Student: The target is a WGR domain-containing protein from Epsilonproteobacteria, possibly just one domain of it: MQFHQRMQRATKENNIRYYEIEISKNLFGDYFIERTYGSIKYKSFTGKRVNYFSSKDEALLFFEKIVKLKEKRGYKIHLD

The starting binder is a nanobody, numbered sequentially along its chain: QVQLVESGGGLVQAGGSLRLSCAASGSISSLDVMGWYRQAPGKQRDFLAVIYIDDLKNYADSVKGRFTISRDNAKNTAYLQMNSLKVEDTAVYYCAAEDLGDDDDEYWGQGTQVTVSS

Predicted starting complex, target first:
Amino acid sequence: MQFHQRMQRATKENNIRYYEIEISKNLFGDYFIERTYGSIKYKSFTGKRVNYFSSKDEALLFFEKIVKLKEKRGYKIHLD
Amino acid sequence: QVQLVESGGGLVQAGGSLRLSCAASGSISSLDVMGWYRQAPGKQRDFLAVIYIDDLKNYADSVKGRFTISRDNAKNTAYLQMNSLKVEDTAVYYCAAEDLGDDDDEYWGQGTQVTVSS
Repeated sequence: MQFHQRMQRATKENNIRYYEIEISKNLFGDYFIERTYGSIKYKSFTGKRVNYFSSKDEALLFFEKIVKLKEKRGYKIHLD
Repeated sequence: QVQLVESGGGLVQAGGSLRLSCAASGSISSLDVMGWYRQAPGKQRDFLAVIYIDDLKNYADSVKGRFTISRDNAKNTAYLQMNSLKVEDTAVYYCAAEDLGDDDDEYWGQGTQVTVSS
């Protein structure tokens, strides 16, 4: 099973920042989280980060905590 | 613009204890996540423990019950209490921190050597 969340924050000057976080599983059964973020003004992301976990529960805890912390910073859940 | 400095490493006999400190300095706005990692020669860097700004903690199974992470937000410092040390714990220990602003800014310390002798 795969978890994926896209979030956005409106900034000054009519810019929108996006933040995307996803849990994936590789062919060896390891769980990893990819975080991708940037501004819709540009064609590509500003940055990307990958974290690896030995269990699903560890990955899910990290995923949920990051989402909550980004919400505290003004990011909102975004669906197309 | 944020520097992390680890201290407290050194040589210790098996069964002993050490307390590592990671002090952050510089232009600090928020350290939403602080964590400890280690790397032994010829191995990948291993996660050990993480502590969030609200004091929520999580540990790798390999150190659960022996290591305790804590933080002092007033001092921008994280700690790792390491008990019941084993020769297998010998590694360079790294502190890391993240500021979860618009970009997830990540900072790493230079590392501190921990050597456990039998």

How does it sit?

Tutor: Its acidic CDR3 lies against a basic patch. Binder E98, D99, D102, D103, D104 and E106 form salt bridges across target R9, R17, R35, R49, K70 and R73, while binder L100 rests on target I66 and L69. CDR2 lies along a target helix at L61 and K65, and CDR1 reaches target R73. Every structure and binding effect here comes from computation, not experiment.

Student: We compare each step with the reference, the best design so far. With K57A, would the binder hold the target more firmly?

Tutor: Yes, more firmly in the prediction, so K57A enters the reference. Neither lysine nor alanine at this CDR2 position keeps a steady target contact. Elsewhere, binder F47 gains packing on target F53, and binder N58 and D61 gain hydrogen bonds involving target E58. The benefit seems indirect, perhaps from CDR2 settling differently.

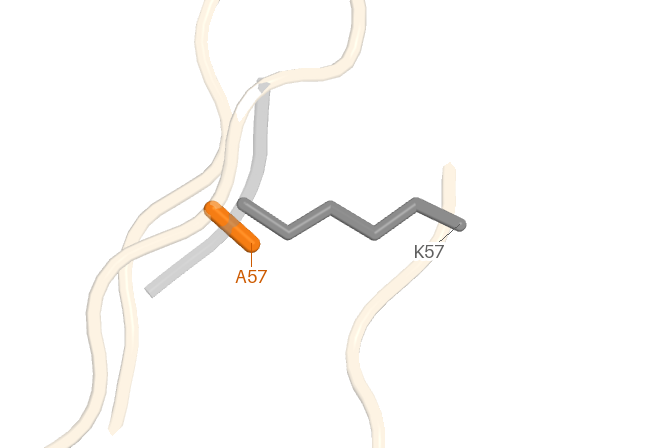
K57A has no target residue close enough to draw; close-ups show old side chains in gray, new ones in orange and target residues in blue. Only one of the repeated predictions is pictured each time, with dashes for its possible hydrogen bonds; the text goes by what most predictions agree on, which may be fewer bonds.

Student: How do D54N and E106Q change binding?

Tutor: They sharply erode predicted binding. In the reference, binder D54 in CDR2 pairs with target K65, and E106 in CDR3 with target R49. Amides keep roughly the shape but lack the charge for salt bridges. No reliable pose emerges, and the two effects cannot be separated.

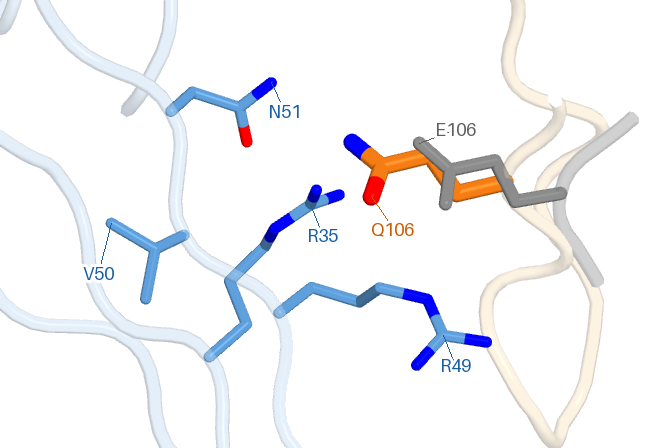
E106Q is shown with target R35, R49, V50 and N51.

Student: If the binder carries L56Y, N58Q and G101D, does binding get stronger?

Tutor: No, it is predicted to weaken greatly. Binder L56 and N58 normally lie against target K65 and L61, and the G101 backbone hydrogen-bonds to target K70. All three replacements are bulkier, so crowding is possible, but the complex is too uncertain to tell.

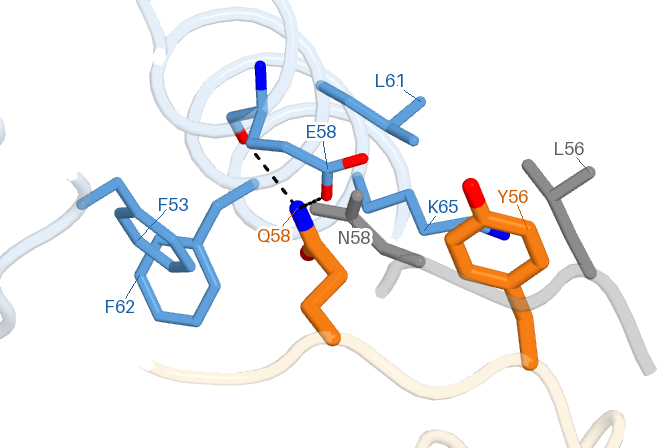
N58Q and L56Y appear beside target F53, E58, L61, F62 and K65.

Student: Which way does L56Y alone shift affinity?

Tutor: Downward; predicted affinity drops. Leucine touches target K65, and tyrosine reaches target L61 as well. However, binder F47 leaves target F53, binder Y52 leaves target F62, and binder N58 loses its bond to the target E58 backbone. In these surroundings, the ring seems to gain contact at its neighbours' expense.

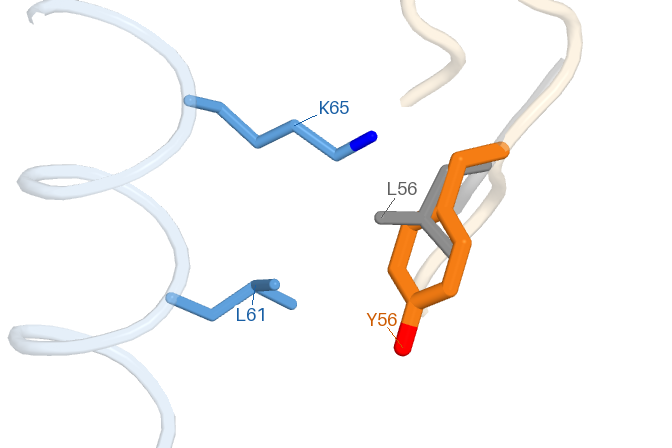
L56Y is shown with target L61 and K65.

Student: Would L56Y, G101D and E106L give a firmer hold?

Tutor: No, a far looser one is predicted, with no dependable pose. The set removes the salt bridge from binder E106 to target R49, enlarges position 56, and replaces a flexible CDR3 glycine beside target K70. Their separate shares are unknown.

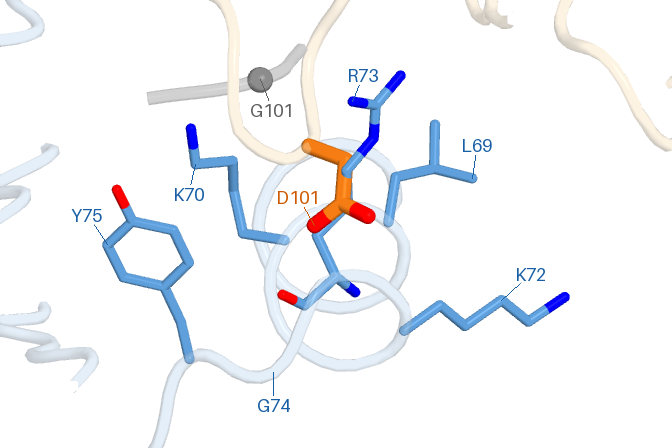
G101D, laid onto the earlier design's pose, appears near target K70, R73 and Y75.

Student: What do S30F, D54P and D102S do to binding?

Tutor: They badly erode it in the model. Binder S30 in CDR1 hydrogen-bonds to target R73, D54 pairs with target K65, and D102 engages target R9, R17 and Y75. The replacements cannot form those salt bridges, and phenylalanine has no hydroxyl, which may explain why no clear pose remains.

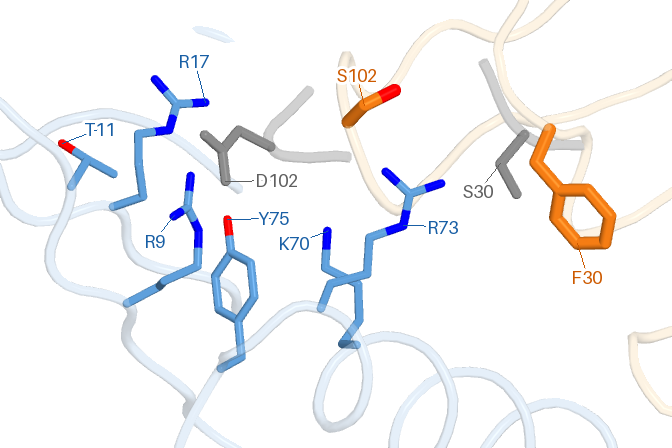
D102S and S30F, overlaid on the earlier pose, are shown with target R9, R17, R73 and Y75.

Student: Does binding strengthen with E98Y and D103V?

Tutor: No, it is expected to weaken. Binder position 98 trades salt bridges with target R35 and R49 for a hydrogen bond to target N51. Valine at 103 packs on target Y37 but gives up the bridge to target R17, and binder S30 releases target R73. Neutral contacts seem poor compensation on this basic surface.

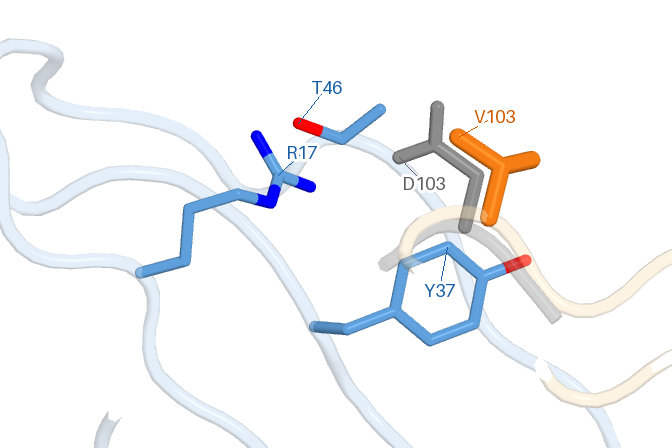
D103V is shown with target R17, Y37 and T46.

Student: Predict the direction of affinity with I53S.

Tutor: Downward; affinity likely drops. Binder I53 only grazes target L69, yet with serine the binder cannot be placed reliably. So faint a contact does not explain the loss; isoleucine may help support CDR2.

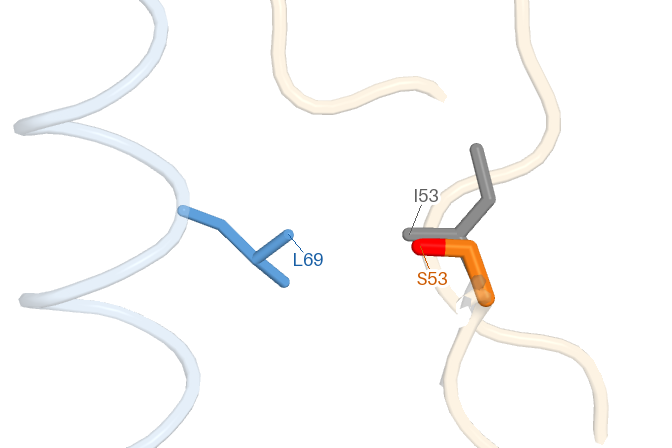
I53S appears beside target L69.

Student: With D103T and D104G, would the binder hold on more firmly?

Tutor: No, less firmly by prediction, and its pose is uncertain. Binder D103 pairs with target R17, while D104 lies against target Y19 and Y37 and bridges target R35 and K70. Threonine and glycine supply no charge, and glycine probably leaves a gap too.

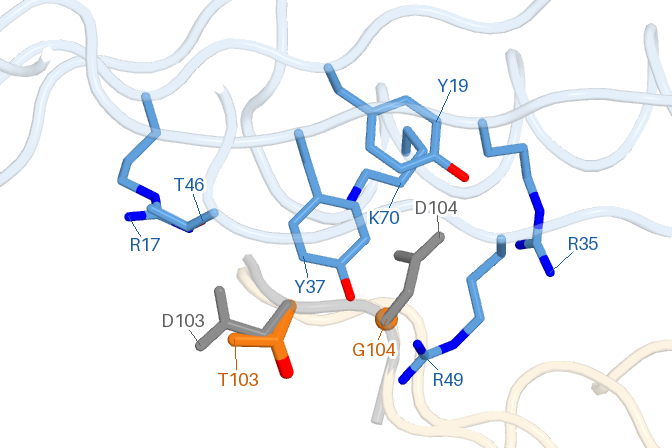
D104G and D103T are shown with target R17, Y19, R35, Y37 and K70.

Student: Briefly, how do L100D, D102T and D103G affect binding?

Tutor: Predicted binding falls steeply, and no trustworthy pose remains. Aspartate puts a charge where binder L100 covers hydrophobic target I66 and L69, while the other substitutions remove the acids facing target R9 and R17. Either mismatch could contribute.

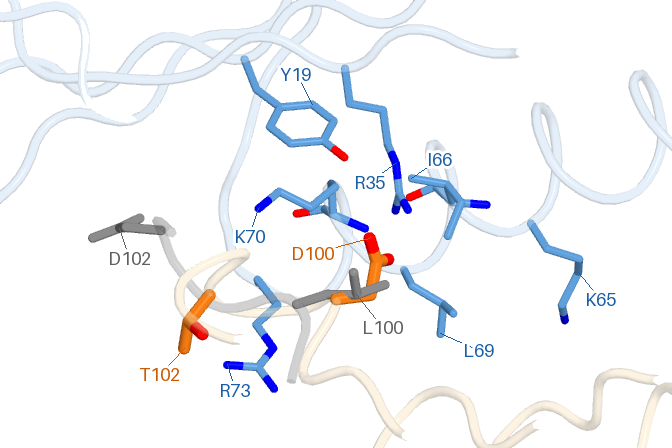
L100D and D102T, placed on the earlier pose, appear with target I66, L69, K70 and R73.

Student: If the binder carries Y52F and D102P, does binding get stronger?

Tutor: No, predicted binding stays about the same, and the reference stands. Binder F52 keeps the tyrosine's packing on target F62 and K65 and adds L69. Binder P102 loses the bridge to target R9 and the bond to Y75, but packs on R9 and T11 and keeps its backbone bond to R17. Nearby CDR3 polar contacts also go, while binder V50 and D61 gain contacts, so the changes may cancel.

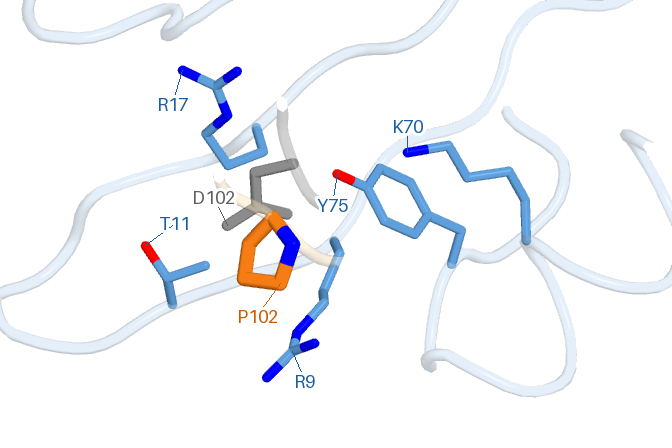
D102P is shown with target R9, T11, R17, K70 and Y75.

Student: Where do N58Q and E106L move affinity?

Tutor: Upward; predicted affinity rises, and both join the reference. The longer binder Q58 keeps the asparagine's contacts and adds hydrogen bonds to target E58 and the F62 backbone, plus packing on F62. Binder L106 still packs on target R49, so that salt bridge is dispensable here. In the framework, binder K64 now pairs with target E58, and binder D61 escapes that like charge and bonds to target S54. Neither substitution can be credited alone.

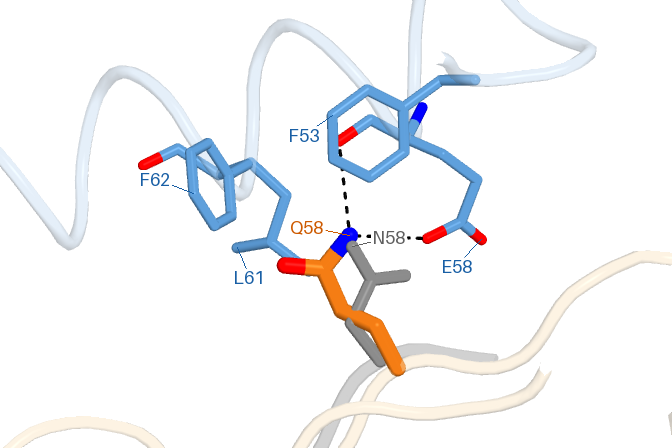
N58Q appears with target F53, E58, L61 and F62.

Student: Would D104W make the hold firmer?

Tutor: No, the modelled hold is looser. Tryptophan stays against target Y37 but loses the aspartate's salt bridges to target R35 and K70 and its bonds to Y19 and R49. Gains elsewhere do not compensate. This site seems to suit a small acid better than a large ring.

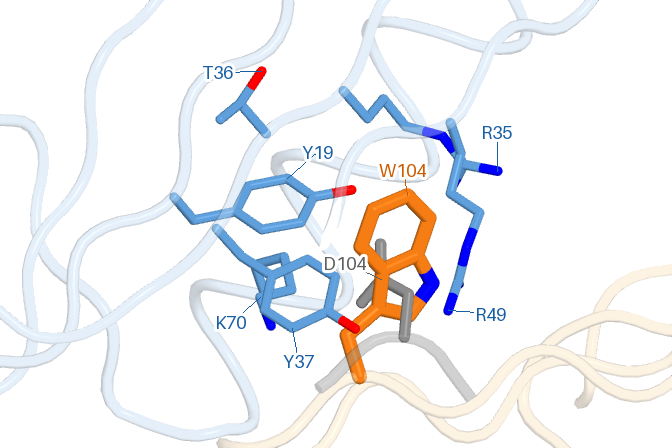
D104W is shown with target Y19, R35, Y37, R49 and K70.

Student: How do L56Y and G101D change binding now?

Tutor: They severely erode predicted binding. Binder Y56 adds target K65 to the leucine's contact with L61, and binder D101 keeps the backbone bond to target K70 while adding a bridge to R73. But binder Q58 loses hydrogen bonds, and binder D61 again approaches the like charge of target E58. The binder may be shifting unfavorably; a new salt bridge guarantees nothing.

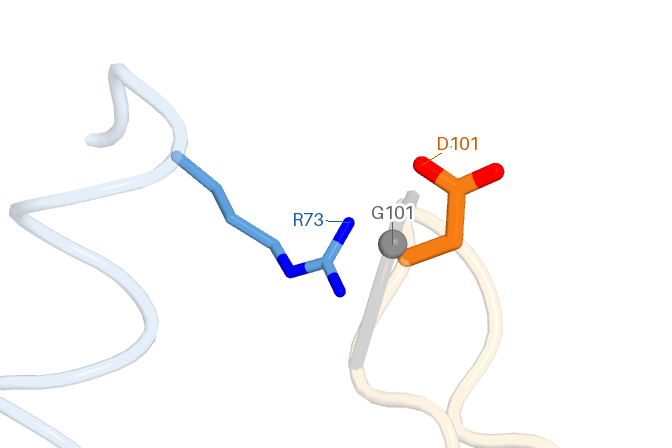
G101D appears beside target R73.

Student: Does binding get stronger with L100R?

Tutor: No, it is predicted to weaken drastically, leaving no credible pose. Binder L100 packs on target L69, and arginine would bring positive charge near target K70 and R73. Repulsion and poorer hydrophobic packing are plausible causes.

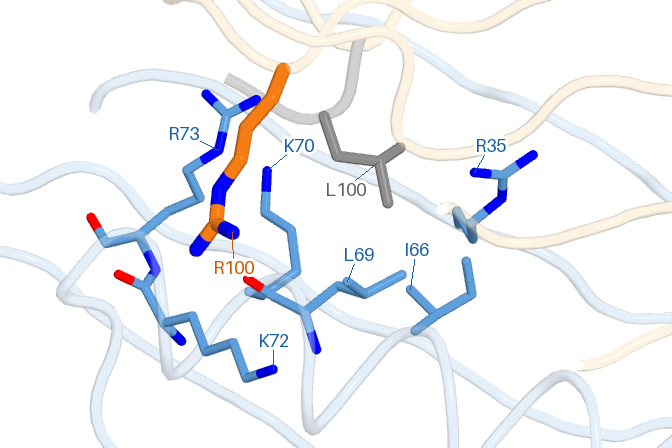
L100R, set on the earlier pose, is shown with target I66, L69, K70 and R73.

Student: Predict the direction for D32Y, Y59N and L106V.

Tutor: Steeply downward for predicted affinity, with the pose unresolved. Binder D32 in CDR1 pairs with target R73, Y59 just brushes target E58, and L106 packs on target R49. Losing the CDR1 salt bridge is a reasonable suspect, but it is not isolated.

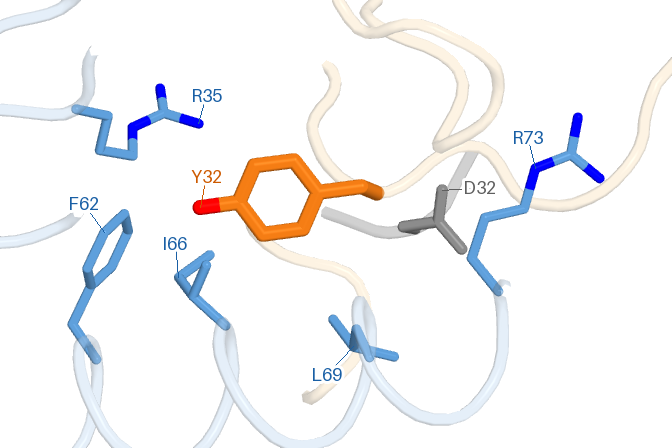
D32Y is shown with target R35, F62, I66, L69 and R73.

Student: With D54T, would the binder hold on more firmly?

Tutor: No, far less firmly, the model suggests, and it finds no convincing pose. Threonine cannot replace the salt bridge from binder D54 to target K65. This lone substitution, together with the sets containing asparagine or proline here, suggests that the aspartate matters.

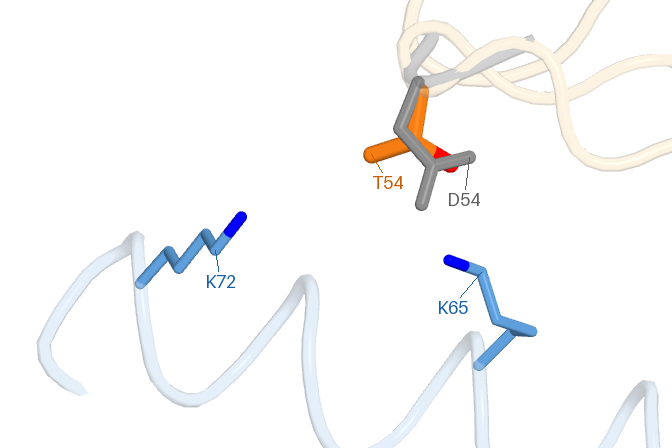
D54T, laid onto the earlier pose, appears with target K65 and K72.

Student: What do L31F, Y52F and L56Y do to binding?

Tutor: They boost predicted binding, and all three enter the reference. Binder F52 adds target L69 to its packing on F62 and K65, and binder Y56 covers target L61 and K65. Position 31 in CDR1 has no steady target contact before or after. Binder F47 and Q58 lose some contacts, though Q58 now packs on target E58. Since L56Y alone sets back an earlier reference, its value may depend on its neighbours.

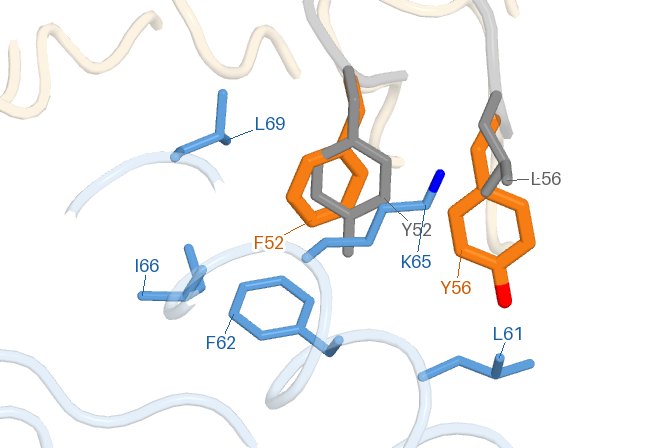
Y52F and L56Y are shown with target L61, F62, K65, I66 and L69.

Student: If the binder carries D103Y, does binding get stronger?

Tutor: No, it is expected to weaken, so the reference stays. Tyrosine packs on target R17 but loses the aspartate's salt bridge to it and the packing on target Y37. Binder L100 regains a backbone bond to target K70, yet charge pairing at 103 appears worth more.

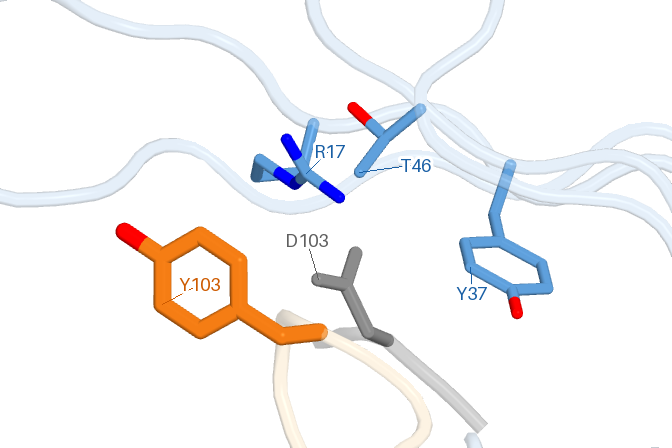
D103Y appears with target R17, Y37 and T46.

Student: Which design is best overall?

Tutor: The one carrying L31F, Y52F, L56Y, K57A, N58Q and E106L. It has a confidently modelled interface and is predicted to bind far better than the start: QVQLVESGGGLVQAGGSLRLSCAASGSISSFDVMGWYRQAPGKQRDFLAVIFIDDYAQYADSVKGRFTISRDNAKNTAYLQMNSLKVEDTAVYYCAAEDLGDDDDLYWGQGTQVTVSS

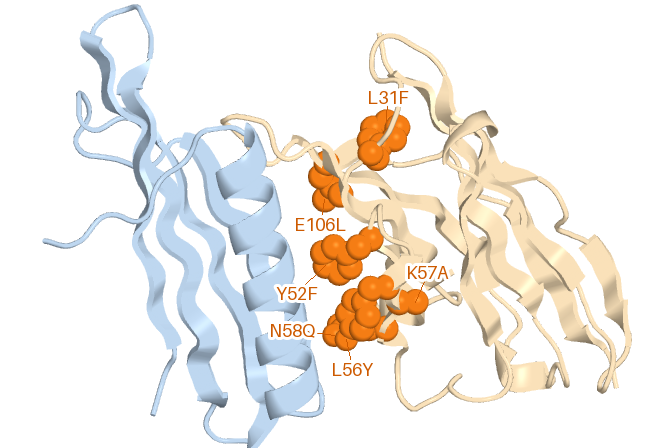
The whole final complex shows the target in pale blue, the binder in pale orange and side chains that differ from the start as orange spheres.

Student: What does this target want from a binder?

Tutor: The predictions favor precisely placed acids: binder D54 against target K65, D103 against target R17, and D104 between target R35 and K70. Binder D32 and D99 at target R73, E98 at target R35 and D102 at target R9 complete the pattern, though none is tested alone and proline at 102 is tolerated alongside Y52F.

Along the target helix from L61 to L69, they favor hydrophobic cover from binder L100, F52 and Y56, the last only in suitable company. They also favor keeping I53, with alanine at 57, and glutamine at 58 combined with leucine at 106.

They argue against neutralizing binder 54, 103 or 104, putting charge at 100, or replacing G101 with aspartate, although that substitution appears only alongside L56Y. Added contacts seem to pay only when the rest of the interface can accommodate them.